# Fitting a nanobody to a glutaredoxin-related protein

An arginine sat on a loop of the target, offering a positive charge beside exposed backbone groups, while a neighboring helix presented a greasy patch of methionine and valines. The target was a glutaredoxin-related protein from the bacterial candidate phyla, and the binder was a nanobody. Every structure and outcome here was computed by a structure prediction model, and none was tested experimentally.

Target sequence: MMRVIIYTTPTCRSCGVAKQFLAERGVGFTEYDISKDQKKMVELVSRTGRASVPIIEIDGDFIVGFDKHRLAKKLGLL

Starting nanobody: QVQLVETGGGLVQPGGSLRLSCTASGFLFGVDVMTWYRQAPGKQRELVAVILVENDKGNYTDSVRGRFTISRDNTKNMVYLQMNSLKPEDTAVYYCNVGGSSSWGQGTQVTVSS

Folding the sequences together gives this model.
Amino acid sequence: MMRVIIYTTPTCRSCGVAKQFLAERGVGFTEYDISKDQKKMVELVSRTGRASVPIIEIDGDFIVGFDKHRLAKKLGLL
Amino acid sequence: QVQLVETGGGLVQPGGSLRLSCTASGFLFGVDVMTWYRQAPGKQRELVAVILVENDKGNYTDSVRGRFTISRDNTKNMVYLQMNSLKPEDTAVYYCNVGGSSSWGQGTQVTVSS
């Protein structure tokens, strides 16, 4: 089973769309609000160099931003 | 192309303080974070602190939390690192970066020794 994590903030407009995309396709995910979790923020930036949410981690691989096609391909939905 | 220039390093005794500065120039479109990294001899470069451009909120690794403060000038592309209560293990070359850029400056040497 793939491990899917989405990194968000409360002000992120496209984060809701990304979560809806996953939910509509039955993809379970864990959400971290990086505005409230300094440890997760530091880990994310250490691994990606970025904090432009949404950032979606799938089995340790990162997609920065919401790219519907790239996300579907990574999840095996194409 | 991003150009990064780090200054403010030096030799300081344990318990001392230094303030590092970084000037970023060139193509800076879409920068979301500014960061400080350090690299000690024989070790990999490691993240020390990050500031979010969106709200100027600083975030720190455990090893420096409470001792270091990252900040920036909102009107310029400058980032700073205030280092207090310095320890010998803080000895390293310090580098700034922007948005995970593959471009690096020469860094600035910080040496903490009695």

Numbering ran sequentially along each chain, without an antibody scheme. Each candidate carried replacements in the best nanobody so far, the current lead, and was compared with it.

## CDR2 and the target helix

The first candidate combined T to V at position 35, V to P at position 50 and N to Y at position 59. The threonine had grazed target V45, the valine had rested against it, and the asparagine had met target Q38 and M41. Predicted binding was stronger, and this became the current lead.

The new residues kept the same partners. Elsewhere, binder V33 replaced D32 in packing against target R50, while binder L47 lost target V42 and binder G100 lost its backbone hydrogen bond to target G49. The broad tyrosine ring may have covered the helix better, though no replacement could be credited alone.

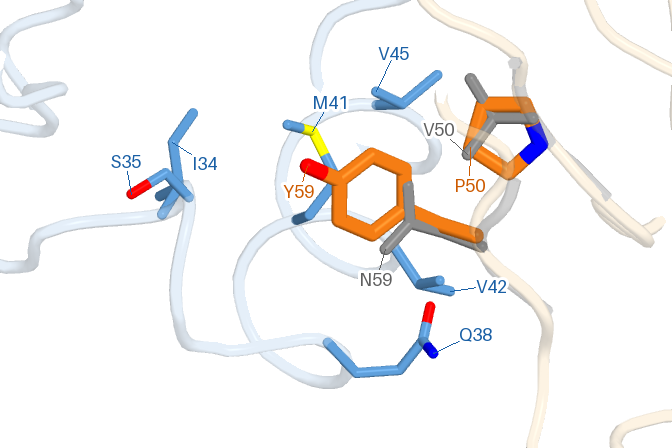
N to Y at position 59 and V to P at position 50 near target Q38, M41 and V45, with old side chains gray, new ones orange and target residues blue. Each close-up shows one of several predicted models, with close polar atoms joined by dashes; the description keeps to bonds found in a majority of the models.

Next came V to A at position 33, P to L at position 50 and G to W at position 58. The valine had contacted target R50 and A51, the proline V45, and the glycine, faintly, Q38. The calculation strongly disfavored the set and gave no reliable pose. Added bulk beside the helix may have been hard to accommodate.

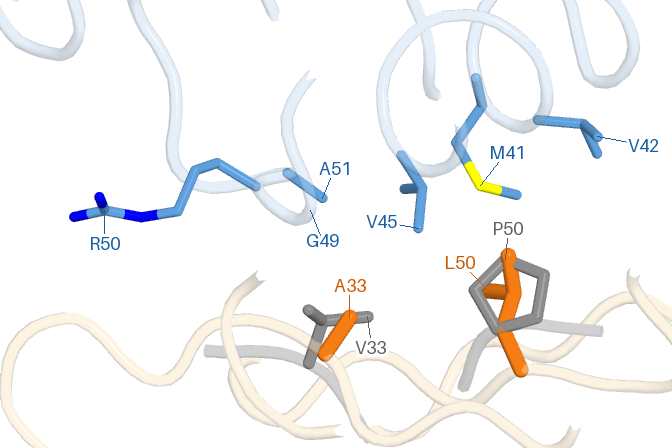
P to L at position 50 and V to A at position 33, near target V45, R50 and A51.

E to L at position 54, G to K at position 58 and G to A at position 99 altered residues that only brushed the target, at T11, Q38 and the G49–R50 pair respectively. By the model, binding was far less likely, with no dependable placement. Such light contacts did not explain the drop.

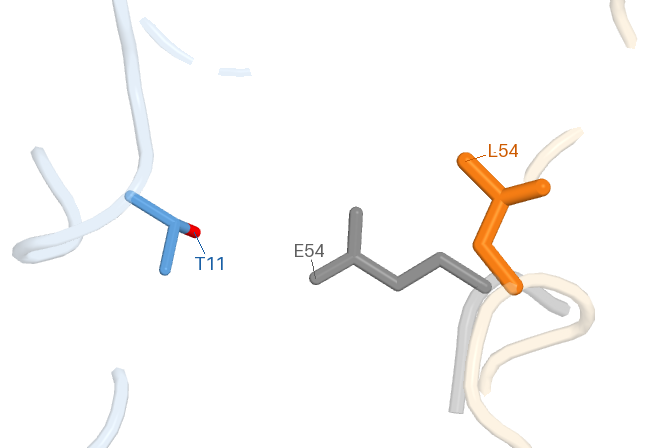
E to L at position 54 beside target T11, overlaid on the lead's pose.

## CDR1 and the arginine loop

V to Q at position 33 replaced a side chain lying against target R50 and A51. Predicted binding hardly moved, so the lead kept valine. Glutamine held those contacts and hydrogen-bonded to the target A51 backbone, and binder L47 and L52 gained packing. However, binder D32 lost its hydrogen bonds to target A51 and S52, so gains and losses may have cancelled.

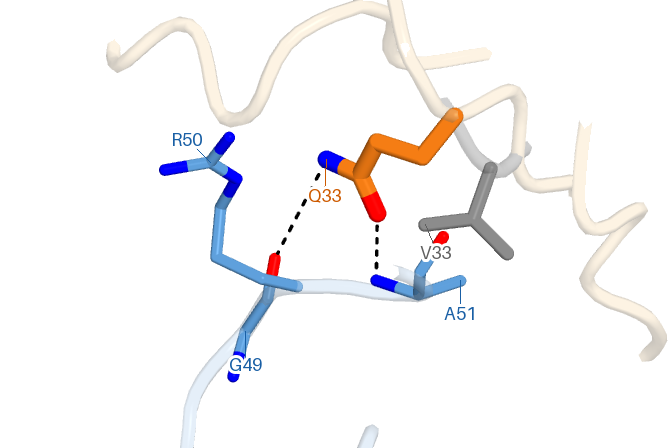
V to Q at position 33 beside target G49, R50 and A51.

## Around the target's methionine

Another candidate made P to V at position 50, L to V at position 52 and Y to N at position 59, where the lead touched target V45, M41 and Q38. This was predicted to destabilize the complex severely, leaving its arrangement uncertain. Smaller side chains at 52 and 59 probably left target M41 poorly covered.

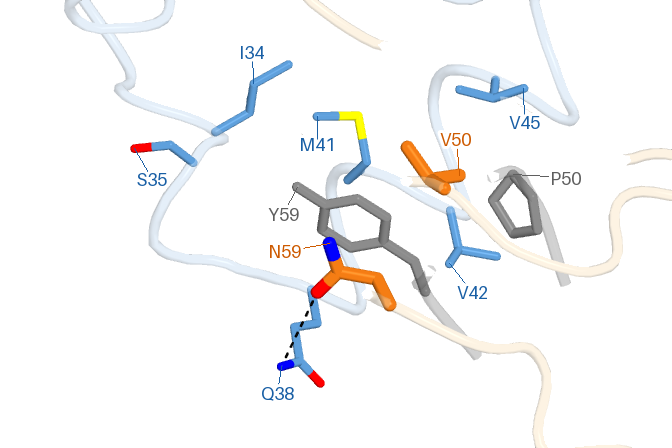
Y to N at position 59 and P to V at position 50, near target Q38, M41 and V45.

L to Y at position 52 changed a residue that had leaned on target M41. The calculation favored it, and it was carried into the current lead. Tyrosine kept that contact and also reached target T9 and A51, suggesting that its longer, flat side chain bridged the helix and nearby loops. Surrounding packing shifted: binder D32 regained target R50, binder V33 loosened from the loop, and binder L47 traded target V45 for V42.

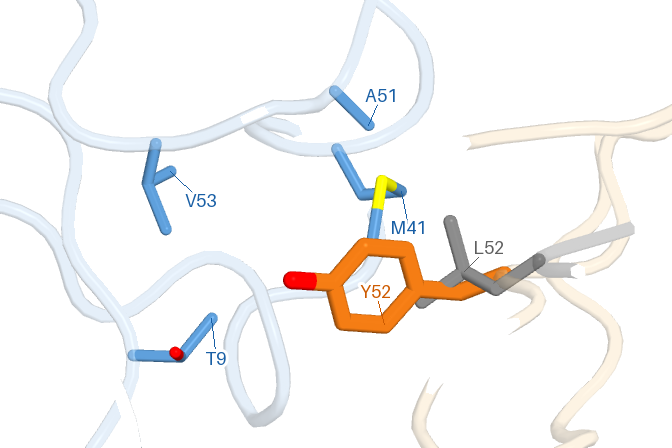
L to Y at position 52 among target T9, M41, A51 and V53.

E to D at position 54, Y to F at position 59 and G to D at position 99 came together. In the lead, the glutamate hydrogen-bonded to target T11, and the glycine skimmed target G49 and R50. The tyrosine lay against target S35, Q38 and M41 and hydrogen-bonded to the S35 backbone. Predicted binding was much weaker.

Binder D54 still bonded to target T11, while binder F59 kept the packing but lost the hydrogen bond. Binder D99 formed a salt bridge with target R50 and hydrogen bonds with A51 and S52, as binder D32 lost its hold on that arginine and its bond to A51. Either the missing hydroxyl or competition between aspartates could have been responsible.

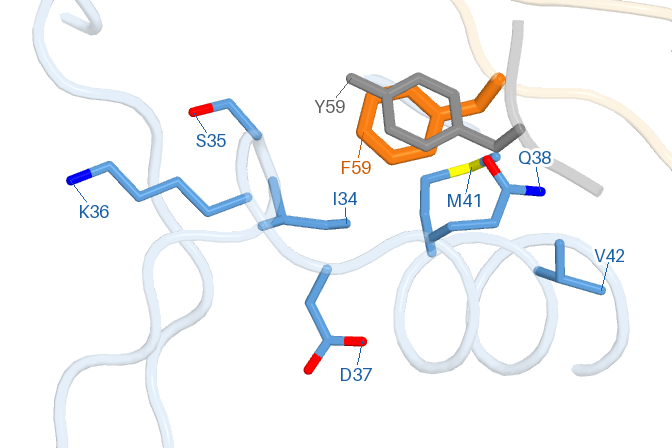
Y to F at position 59 beside target S35, Q38 and M41.

Y to N at position 59 was then tried alone, at the residue spanning target S35, Q38 and M41. It was expected to hurt badly, and the model could not place the nanobody with confidence. Asparagine can form hydrogen bonds, but presumably lacked the ring's reach and packing surface.

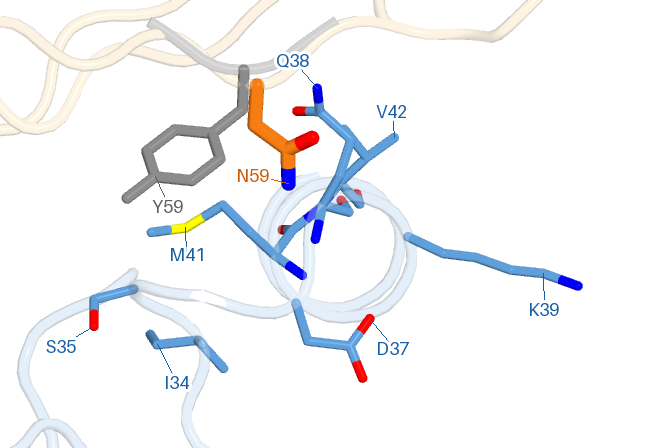
Y to N at position 59 near target S35, Q38 and M41, overlaid on the lead's pose.

P to R at position 50 exchanged the residue resting on target V45. The candidate was strongly disfavored by the calculation, and no trustworthy pose emerged. A long, charged side chain was probably a poor match for this close, nonpolar contact.

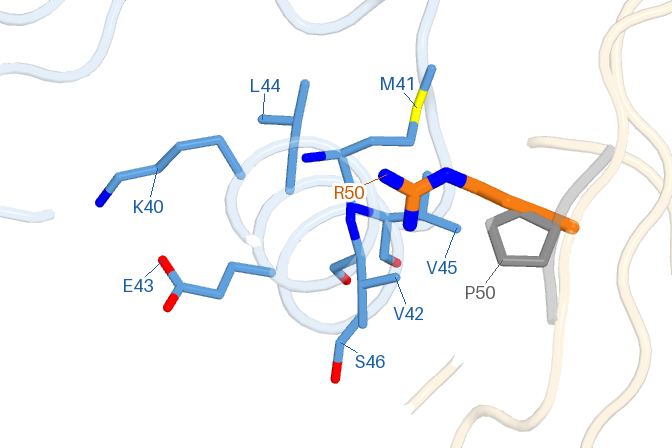
P to R at position 50 near target M41, V42 and V45, overlaid on the lead's pose.

With Y to E at position 59, a carboxylate replaced the ring beside target S35, Q38 and M41. Predicted binding fell sharply, without a settled pose. Charged glutamate could not donate a hydrogen bond as tyrosine can, and likely covered the methionine poorly.

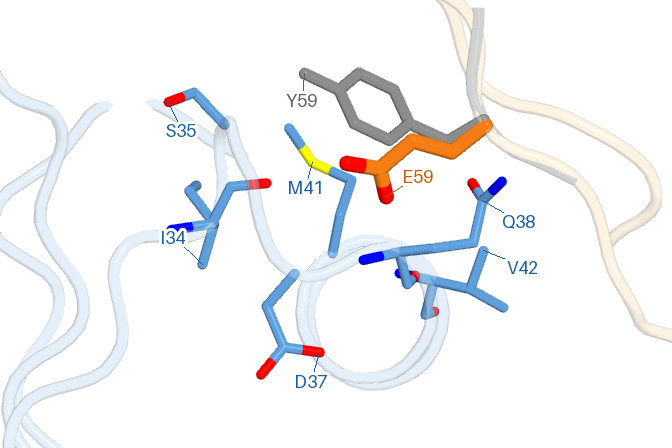
Y to E at position 59 near target S35, Q38 and M41, overlaid on the lead's pose.

The following candidate joined V to T at position 35, Y to N at position 59 and G to A at position 99. The tyrosine had covered target Q38 and M41, while the others had lightly touched target V45 and the arginine loop. The model rated binding far less likely and found no convincing arrangement. Losing tyrosine was plausibly enough, given that replacement's effect alone.

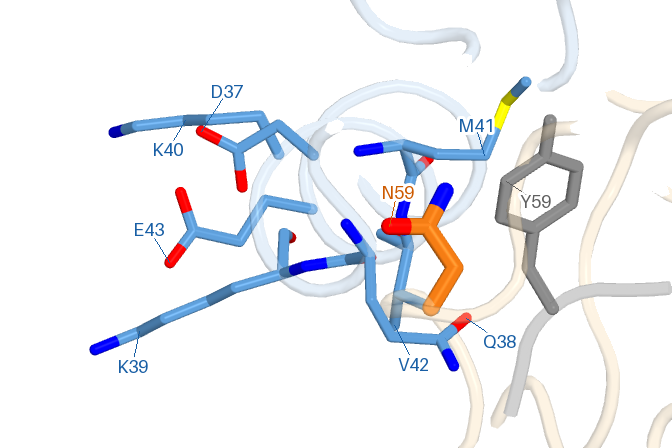
Y to N at position 59 near target Q38, M41 and V42, overlaid on the lead's pose.

## The loops beside the helix

E to A at position 54 shortened the side chain that hydrogen-bonded to target T11. Predicted binding was essentially unchanged, and the lead retained glutamate. Alanine made no steady target contact, so the bond apparently added little, perhaps because water could satisfy the same groups.

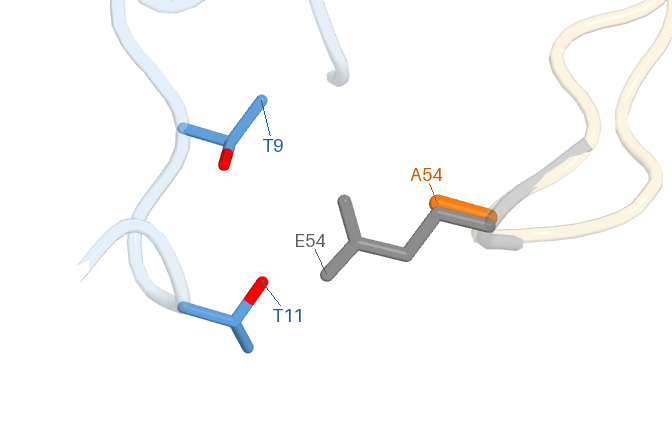
E to A at position 54 beside target T9 and T11.

E to S at position 54 was combined with G to L at position 99 and G to D at position 100. The glutamate had bonded to target T11, and both CDR3 glycines had grazed target G49 and R50. A large destabilization was predicted, with the pose unresolved. Since position 54 had tolerated alanine, lost room or flexibility at the glycines seemed the likelier cause.

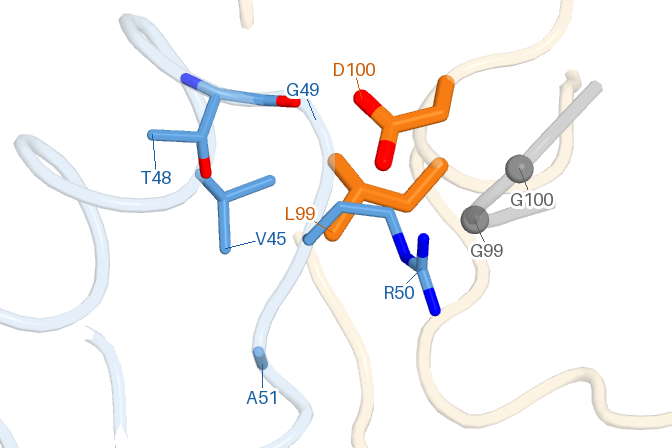
G to L at position 99 and G to D at position 100 near target G49 and R50, overlaid on the lead's pose.

## Across the helix and loops

D to Q at position 32, N to M at position 55 and Y to D at position 59 spanned the site. The aspartate had formed a salt bridge with target R50 and hydrogen bonds with A51 and S52. The asparagine had brushed target S35, which the tyrosine contacted along with Q38 and M41. The calculation heavily disfavored this candidate and gave no firm placement. It probably suffered from losing both a charge pair and aromatic packing.

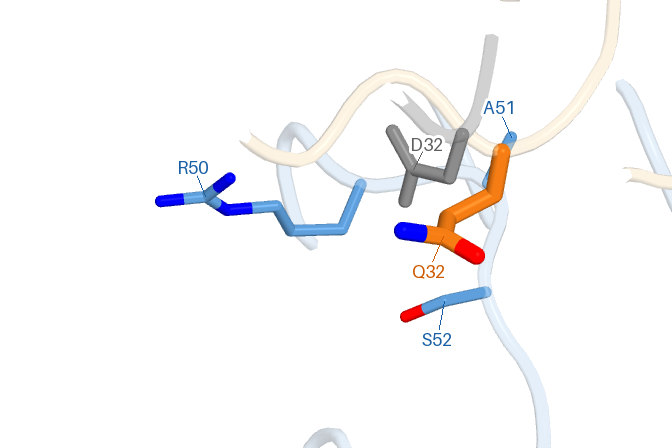
D to Q at position 32 beside target R50, A51 and S52.

Then came Y to D at position 52, E to R at position 54 and Y to K at position 59. The tyrosines had shared target M41, and the glutamate had bonded to target T11. Predicted binding was far weaker, and the docking uncertain. Charged groups were likely poor substitutes for rings around a methionine.

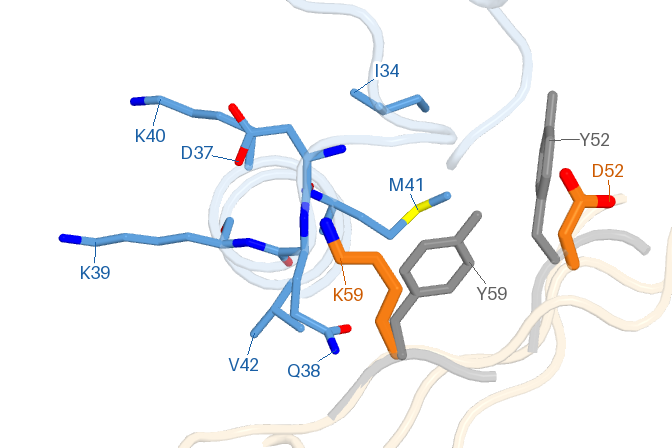
Y to K at position 59 and Y to D at position 52 near target Q38 and M41, overlaid on the lead's pose.

D to F at position 32, E to L at position 54 and G to S at position 58 replaced residues that respectively gripped the target's arginine loop, bonded to T11 and skimmed Q38. The set was expected to hurt greatly, and no reliable complex appeared. With both tyrosines intact, suspicion fell on the lost aspartate, whose polar contacts phenylalanine could not make, although position 58 may also have mattered.

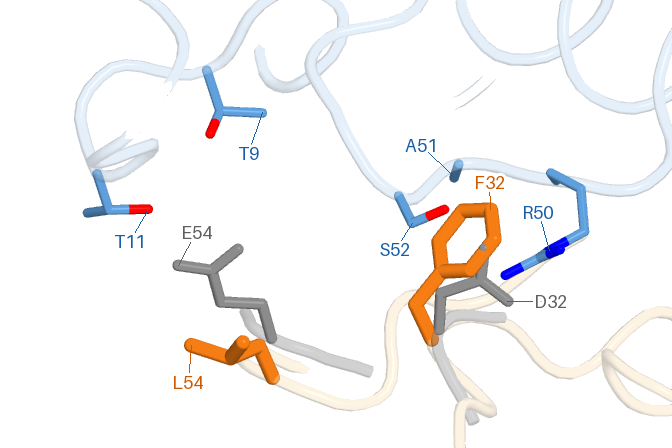
D to F at position 32 and E to L at position 54 near target T11, R50 and S52, overlaid on the lead's pose.

Another combination was V to A at position 33, K to S at position 57 and Y to N at position 59. The valine had lightly met target V45 and the arginine loop, the lysine had grazed target S35, and the tyrosine had spanned S35, Q38 and M41. Binding became much less likely by the model, with no clear pose. The missing ring again offered a sufficient explanation.

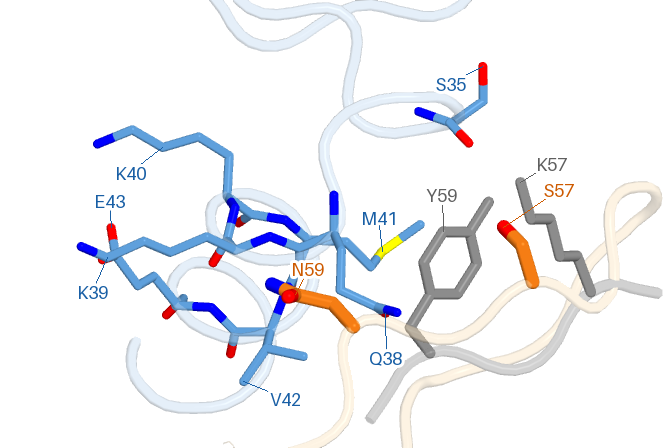
Y to N at position 59 and K to S at position 57 near target S35, Q38 and M41, overlaid on the lead's pose.

Y to W at position 52 accompanied E to D at position 54 and Y to F at position 59. Binder Y52 had touched target T9, M41 and A51, while binder E54 and Y59 had hydrogen-bonded to target T11 and S35. Predicted binding dropped steeply, and the pose was uncertain. Aromatic character alone seemed insufficient, though tryptophan's bulk, the missing hydroxyl and the shorter acid could not be separated.

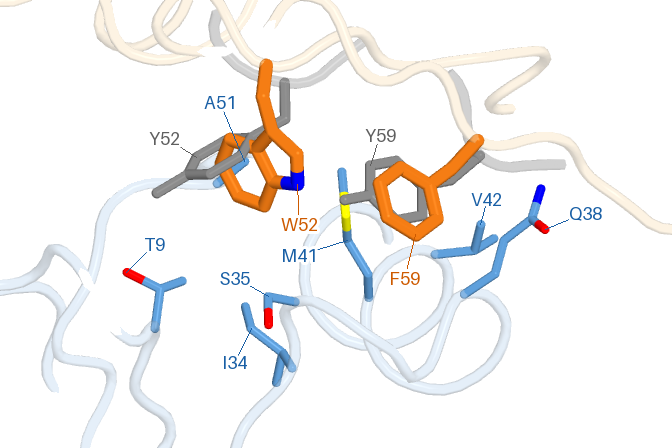
Y to F at position 59 and Y to W at position 52 among target T9, S35, M41 and A51.

## The whole interface

The best design carried T to V at position 35, V to P at position 50, L to Y at position 52 and N to Y at position 59. Its predicted binding was far stronger than the starting nanobody's, and its interface was modelled with confidence.

Final nanobody: QVQLVETGGGLVQPGGSLRLSCTASGFLFGVDVMVWYRQAPGKQRELVAPIYVENDKGYYTDSVRGRFTISRDNTKNMVYLQMNSLKPEDTAVYYCNVGGSSSWGQGTQVTVSS

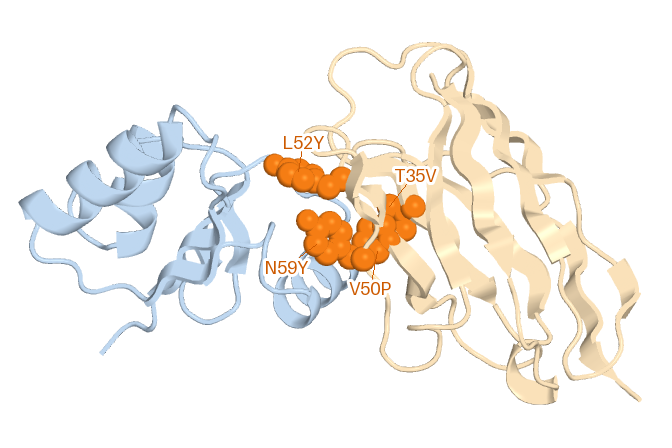
The final complex, with the target pale blue, the binder pale orange and side chains that differ from the start as orange spheres.

The predictions favored tyrosines around target M41, with binder Y52 reaching target T9 and A51, and binder Y59 covering target Q38 while bonding to the S35 backbone. Single replacements supported both. They also appeared to favor a compact, nonpolar residue at binder position 50 against target V45, and an aspartate at position 32 for the arginine loop, although that aspartate was never changed alone. Binder framework residues L47, Y60 and R65 added helix contacts but were never varied, while position 54 tolerated alanine.

The clearest things to avoid were asparagine or glutamate at binder position 59 and arginine at position 50. More tentatively, since the evidence came from combined replacements, the predictions argued against phenylalanine at 59, a second acid competing for target R50, and side chains in place of the binder's glycines at 58, 99 and 100.